Mutations in a minibinder against a WHG domain-containing protein

The target was the WHG domain-containing protein from Streptomyces sp. SID10815.

Target sequence: MVHVQVRQASGDDNPVASLARLCVTYQEFARAEPDVYAVMLGGSRPAGFEFTADDRVMGLDVLRIPHAAIRRCMAAGRFREGDSSLLAWQLWCQMHGLAQLEAAGYFVGRHGADETLNGLLRDFAVASGDRPQAAERSVSAAS

Starting minibinder sequence: SLVEYLKDRVEEWQERYRKSGGTDEEVEKAFDFVLEFLENNPDELSDEDVKEIGKVIHFFIFALAEAKAKQ

Computed backbone of the complex, before any changes:
Amino acid sequence: MVHVQVRQASGDDNPVASLARLCVTYQEFARAEPDVYAVMLGGSRPAGFEFTADDRVMGLDVLRIPHAAIRRCMAAGRFREGDSSLLAWQLWCQMHGLAQLEAAGYFVGRHGADETLNGLLRDFAVASGDRPQAAERSVSAAS
Amino acid sequence: SLVEYLKDRVEEWQERYRKSGGTDEEVEKAFDFVLEFLENNPDELSDEDVKEIGKVIHFFIFALAEAKAKQ
């Protein structure tokens, strides 16, 4: 029993699909909570606002979860070994930016938010070292 | 008020996290911290408070997404 679960997780043929699923679910949540997402934009910035050098909010590593997902992709040999912290930051920028633009109503034209997300995820995986066909299959499987 | 709104939403997210099988202690501590902060600051939040809570909300969304993906 435990071996089957560990084998499925570590033998998850598709840690890239697992990362993509995390991102798809992130977008689904952001889409369902538009007023919360307005709060996440940080409100207005009055005169005298000071950004502190503290790099953790309330002692919390905001990116811990996506960072661990990226590390699993590297450990499986799908992503090349590298600066996983920078990749997590880059991924968050894309997820946050997409959610903001969708909440603001910019996806009314030819290309929808879901198509854009899938493209971003495929390109992220390939840029991180994944093979193009493997990335395509993995992102499609997560959708 | 914004504080009452956020408190209501964060309480619902904590419940959703638990219902999705979430058990990460760091996540639970983050929920408890934000709820206590909002309880102790029932008036208007400063712009800096809103910014800091917004960052924690990103963490909550990832935690909820991870818990849901495991189901």

Every structure and outcome described here was predicted by computation, and none was measured in an experiment.

1. L64K/A65R gave far lower predicted affinity than the starting design. In the binder's third helix, Leu64 had rested against target Phe29, and Ala65 against target Leu22 and Thr25. The mutant could not be placed reliably on the target, but two long, charged side chains probably suited this largely nonpolar patch poorly. The starting design remained the best so far.

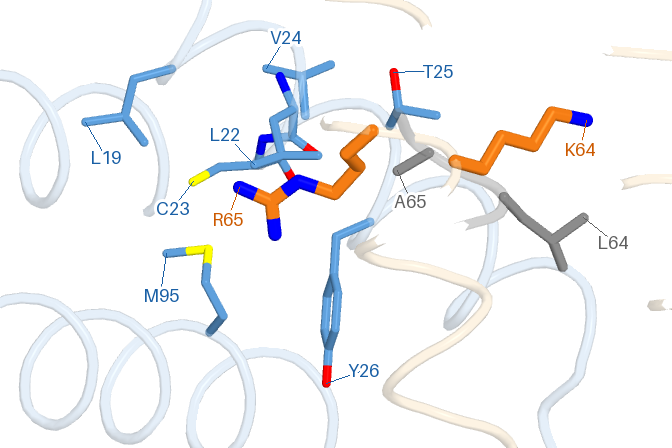
L64K/A65R overlaid on the earlier pose near target Leu22, Thr25 and Tyr26, with old side chains gray, new ones orange and target residues blue. The close-ups each come from a single predicted structure, whose polar contacts are dashed; the text goes by what most predictions agree on, which may be fewer bonds.

2. With D24E/F59L/F62L, predicted binding was much weaker, and the mutations were dropped. Asp24, in a binder loop, had formed a salt bridge with target Arg64. In the third helix, binder Phe59 had touched target Leu60 and Val62, while binder Phe62 had nestled among target Leu22, Tyr26, Ile65, Pro66 and Trp92. Leucines may have underfilled the spaces left by the rings, although no dependable model of the complex emerged.

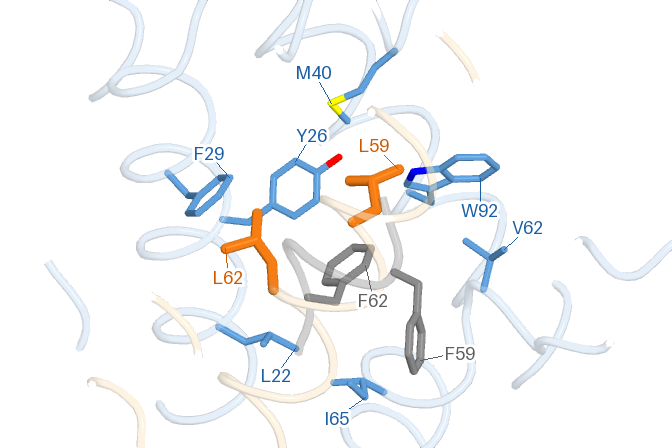
F59L/F62L overlaid on the earlier pose, with target Leu22, Tyr26, Val62, Ile65 and Trp92.

3. D24W/I61L sharply decreased predicted affinity and was discarded. Tryptophan removed the charge that had paired binder Asp24 with target Arg64. Leucine moved the branch point of binder Ile61, which had fitted against target Tyr26, Phe29 and Met40. Either the lost charge or the altered shape could have mattered, and the mutant's uncertain placement left the question open.

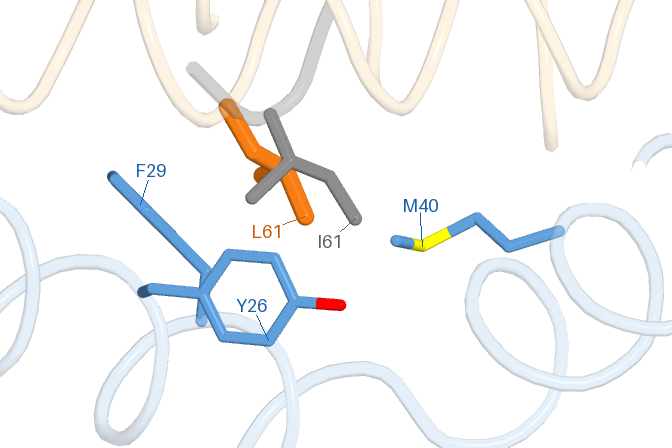
I61L beside target Tyr26, Phe29 and Met40.

4. Predicted binding for D47S/F62Y/E66A was far weaker than for the starting design, which stayed in place. Binder Asp47 and Glu66, toward opposite ends of the third helix, had touched target Pro46 and Ile65, respectively. Both were shortened and neutralized, while tyrosine added a hydroxyl to the ring in the pocket by target Trp92. Burying that polar group may have been costly, but the new contacts could not be established.

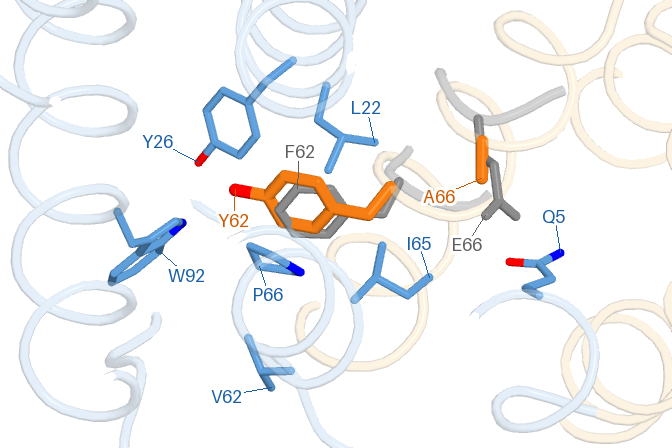
F62Y/E66A with target Leu22, Tyr26, Ile65, Pro66 and Trp92.

5. F62I/L64V lowered predicted affinity greatly and was not retained. Smaller, beta-branched side chains replaced binder Phe62 in its pocket and binder Leu64 next to target Phe29. The binding geometry was unresolved, but since both replacements were nonpolar, hydrophobicity alone appeared insufficient at one or both sites.

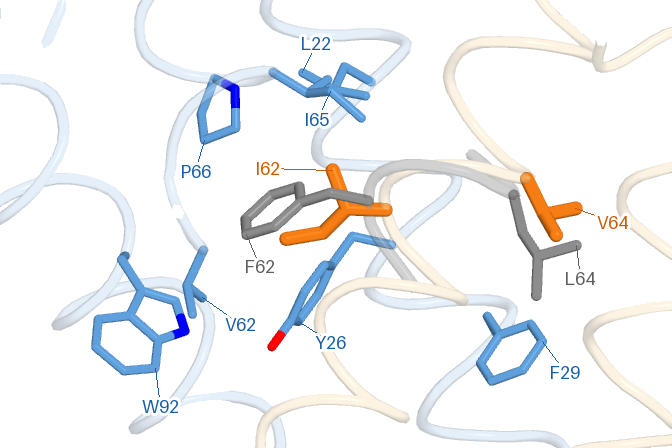
F62I/L64V superimposed on the earlier pose, with target Tyr26, Phe29, Ile65 and Trp92.

6. L6F/A65Q made predicted binding much weaker, leaving the starting design as the best so far. Leu6, in the binder's first helix, had contacted target Val39, and binder Ala65 had lain close to target Leu22 and Thr25. Both replacements were larger and might have crowded the interface, though there was no trustworthy pose to confirm this.

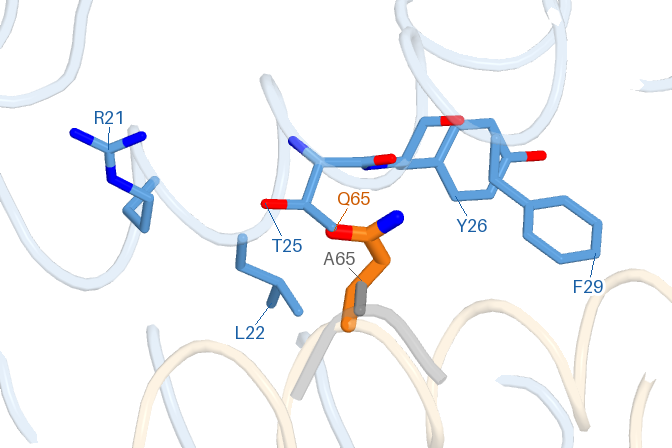
A65Q overlaid on the earlier pose, near target Leu22, Thr25, Tyr26 and Phe29.

7. K51E/I61F increased predicted affinity and became the best design so far. Binder Lys51 had leaned on target Phe49 close to the like charge of target Arg45, so glutamate plausibly relieved a repulsion, although it only grazed Phe49. Binder Phe61 kept the contacts with target Tyr26 and Phe29 and exchanged Met40 for Ala30 and Glu33, and its ring may have suited these aromatic neighbors. Binder Arg16 also replaced Trp13 against target Phe29. Neither mutation could be credited alone.

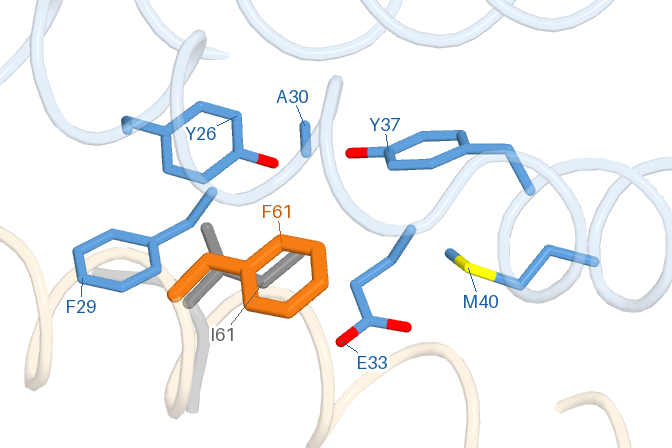
I61F among target Tyr26, Phe29, Ala30, Glu33 and Met40.

8. Adding E48R/F62Y/L64F to that design gave much lower predicted affinity, and none of the three was kept. Binder Arg48 made a new hydrogen bond to the backbone of target Glu50, and binder Phe64 still met target Phe29. Binder Tyr62, however, lost contact with target Trp92, and binder Lys68 left target Thr25. A poorer fit in the pocket may have outweighed the gains, which included binder Asp47 touching target Pro46 and Phe49.

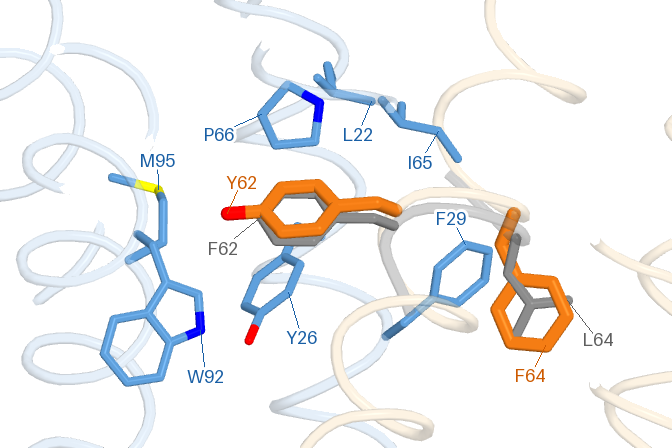
F62Y/L64F with target Leu22, Tyr26, Phe29, Pro66 and Trp92.

9. Predicted affinity decreased steeply with F59I/L64W, which was set aside. Binder Phe59 had covered target Leu60, Val62 and Ile65, and binder Leu64 had adjoined target Phe29. The mutant had no well-defined position on the target. Isoleucine may have covered the first patch less well, or tryptophan may have been too bulky for the second.

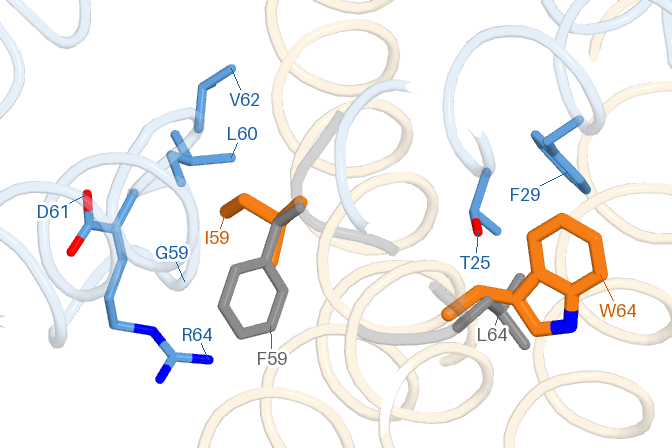
F59I/L64W near target Phe29, Leu60, Val62 and Arg64.

10. E26K/E52H/F62W weakened predicted binding and was not carried forward. In the second helix, binder Lys26 lost the glutamate's salt bridge to target Arg64 and its contact with Leu60. Binder His52 touched target Asp55 without the former like-charge pairing. Binder Trp62 kept the pocket contacts and also reached target Cys23 and Met95, while binder His58 gained a hydrogen bond to target Trp92. Binder Arg16 and Ala65 parted from target Phe29 and Leu22, respectively. The lost salt bridge was a plausible cause, so tryptophan's own effect remained unknown.

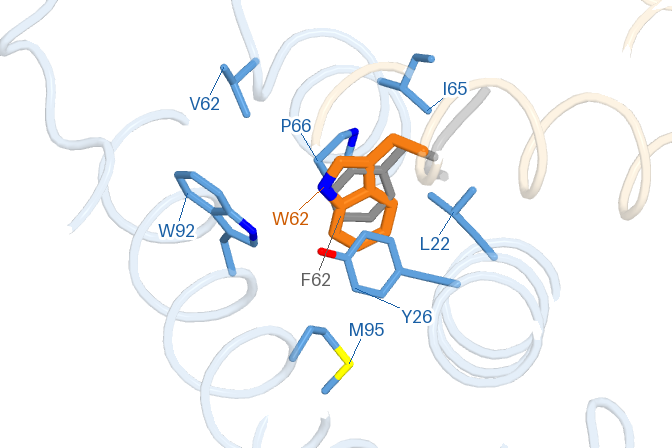
F62W among target Leu22, Tyr26, Ile65, Pro66, Trp92 and Met95.

11. For R9Q/F62Y/L64Y, predicted affinity was far lower than for the best design so far, and the set was rejected. Glutamine removed the charge behind binder Arg9's salt bridge to target Glu33. The tyrosines brought hydroxyls to binder positions that had faced target Trp92 and Phe29 with purely nonpolar side chains. Without a reliable complex, these possible costs could not be separated.

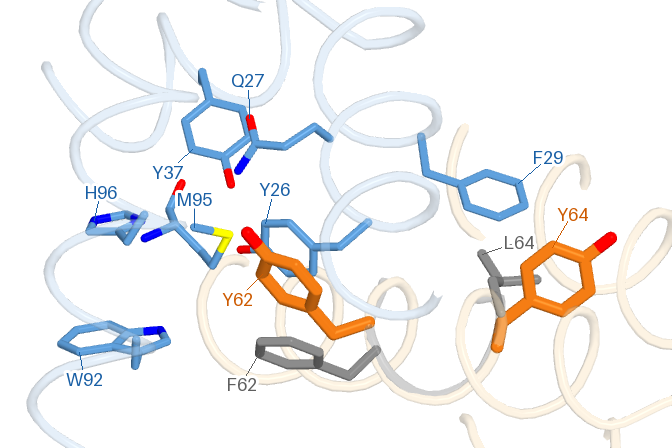
F62Y/L64Y superimposed on the earlier pose, with target Tyr26, Phe29, Tyr37 and Trp92.

12. A30Y/E52R led to much weaker predicted binding, so the K51E/I61F design was retained. Binder Ala30, in the second helix, had just brushed target Leu60, and binder Glu52 had sat near the like charge of target Asp55. Arginine might have complemented that aspartate, while tyrosine might have lacked room. The pose was uncertain, and the contacts did not explain the loss.

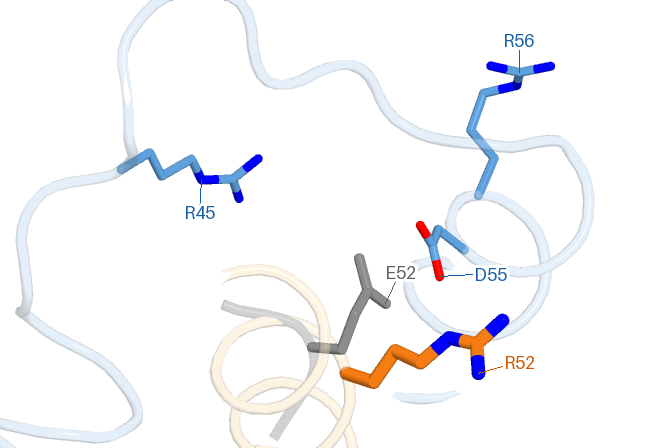
E52R beside target Arg45, Asp55 and Arg56.

13. With I57L/H58V, predicted binding was stronger, and both mutations joined K51E/I61F. In the middle of the third helix, binder Leu57 kept the contact with target Met40 but gave up Val36. Binder His58 had hydrogen-bonded to target Tyr26 and touched Tyr37, Met40, Trp92 and His96, whereas Val58 settled against target Leu41, Val62 and Trp92. A compact nonpolar group may have suited this site well enough to offset the lost hydrogen bond, though the leucine could also have contributed.

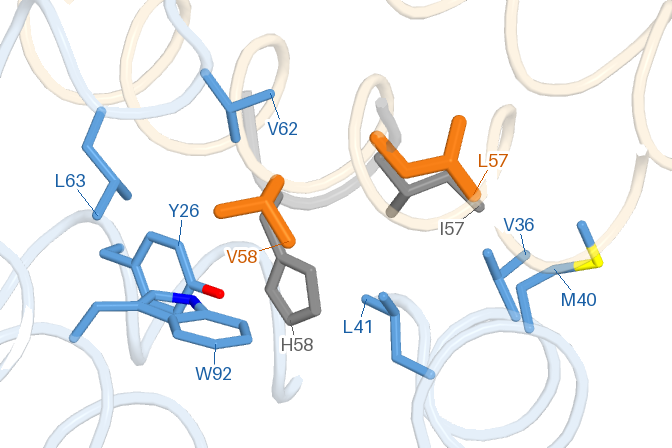
I57L/H58V with target Val36, Met40, Leu41, Val62 and Trp92.

14. E52K/A65S left predicted affinity essentially unchanged and was not adopted. Binder position 52 only skimmed target Val57 with either charge, which suggested a minor role in this design. Binder Ser65 preserved alanine's contacts with target Leu22, Thr25 and Phe29 and added a hydrogen bond to the backbone of Tyr26. That bond may merely have repaid the cost of taking the hydroxyl out of water.

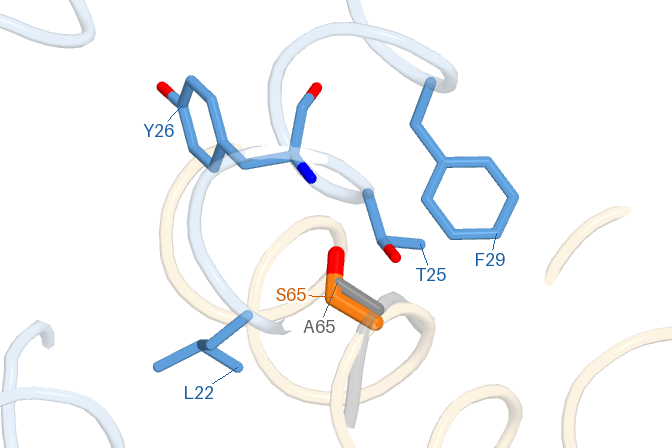
A65S next to target Leu22, Thr25, Tyr26 and Phe29.

15. V56A/A65V/E66D gave higher predicted affinity and became the best design so far. Binder Ala56 made only faint contact with target Val57 and Leu60, where valine had packed. Binder Val65 met target Thr25, Tyr26 and Phe29, and binder Asp66 reached target Leu22 as well as Ile65. The whole pose shifted: binder Trp13 gained target Val39 and Met40, binder Arg16 took over Arg9's salt bridge to target Glu33, and binder Tyr5 and Leu6 left target Val36 and Met40. The benefit may have come from this repositioning as much as from any one side chain.

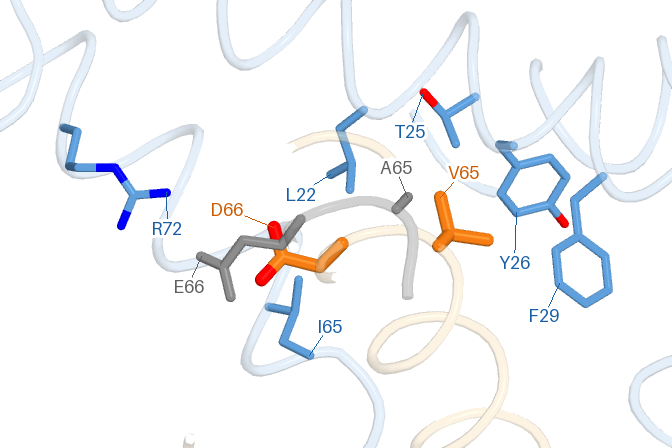
A65V/E66D with target Leu22, Thr25, Tyr26, Phe29 and Ile65.

16. R16K/V58D caused a large decrease in predicted affinity and was discarded. Binder Lys16 maintained the salt bridge to target Glu33. Binder Asp58 lost valine's contact with target Leu41 and placed a charge among Met40, Val62 and Trp92, making it the likelier cause. Binder Trp13, Lys55 and Asp66 also lost target Met40, Val57 and Leu22, respectively. New contacts from binder Phe33 and Glu48 to target Val57 and Thr52 apparently did not compensate.

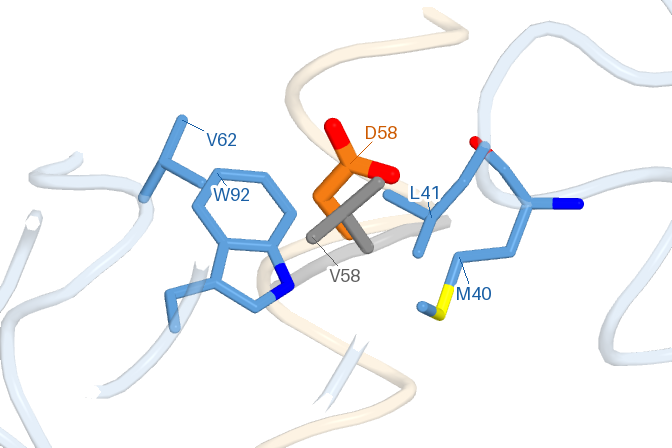
V58D among target Met40, Leu41, Val62 and Trp92.

The best design overall was design 15, which carried K51E/V56A/I57L/H58V/I61F/A65V/E66D. Its predicted binding was far stronger than that of the starting design, and its interface was modelled with confidence.

Final sequence: SLVEYLKDRVEEWQERYRKSGGTDEEVEKAFDFVLEFLENNPDELSDEDVEEIGKALVFFFFALVDAKAKQ

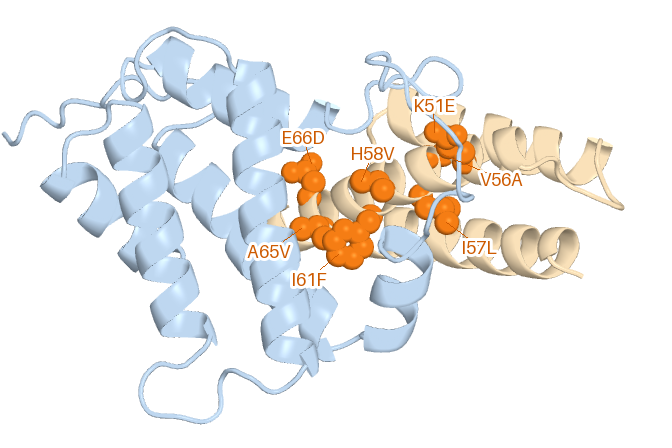
The final complex, with the target pale blue, the binder pale orange and the side chains that differ from the start as orange spheres.

The predictions favored a closely fitted hydrophobic face on the binder's third helix, although no mutation was tested alone. Phenylalanine suited binder position 59 against target Leu60, position 61 beside target Tyr26 and Phe29, and position 62 in the pocket lined by target Tyr26, Ile65, Pro66 and Trp92. Leucines at binder positions 57 and 64 covered target Met40, and compact valines fitted positions 58 and 65.

Around this core, the favored design set binder Trp13 against target Val36, Val39 and Met40, and binder Phe33 and Phe37 against target Met58. It paired binder Asp24 and Glu26 with target Arg64 and binder Arg16 with target Glu33, and it had glutamate at position 51, where lysine had approached target Arg45.

The predictions argued against a buried charge at binder position 58, long polar side chains at 65, aliphatic replacements at 59 or 62, and tyrosine at 62. Every design that altered binder Asp24, Glu26 or Leu64 also had lower predicted affinity, though the accompanying mutations may have shared the responsibility.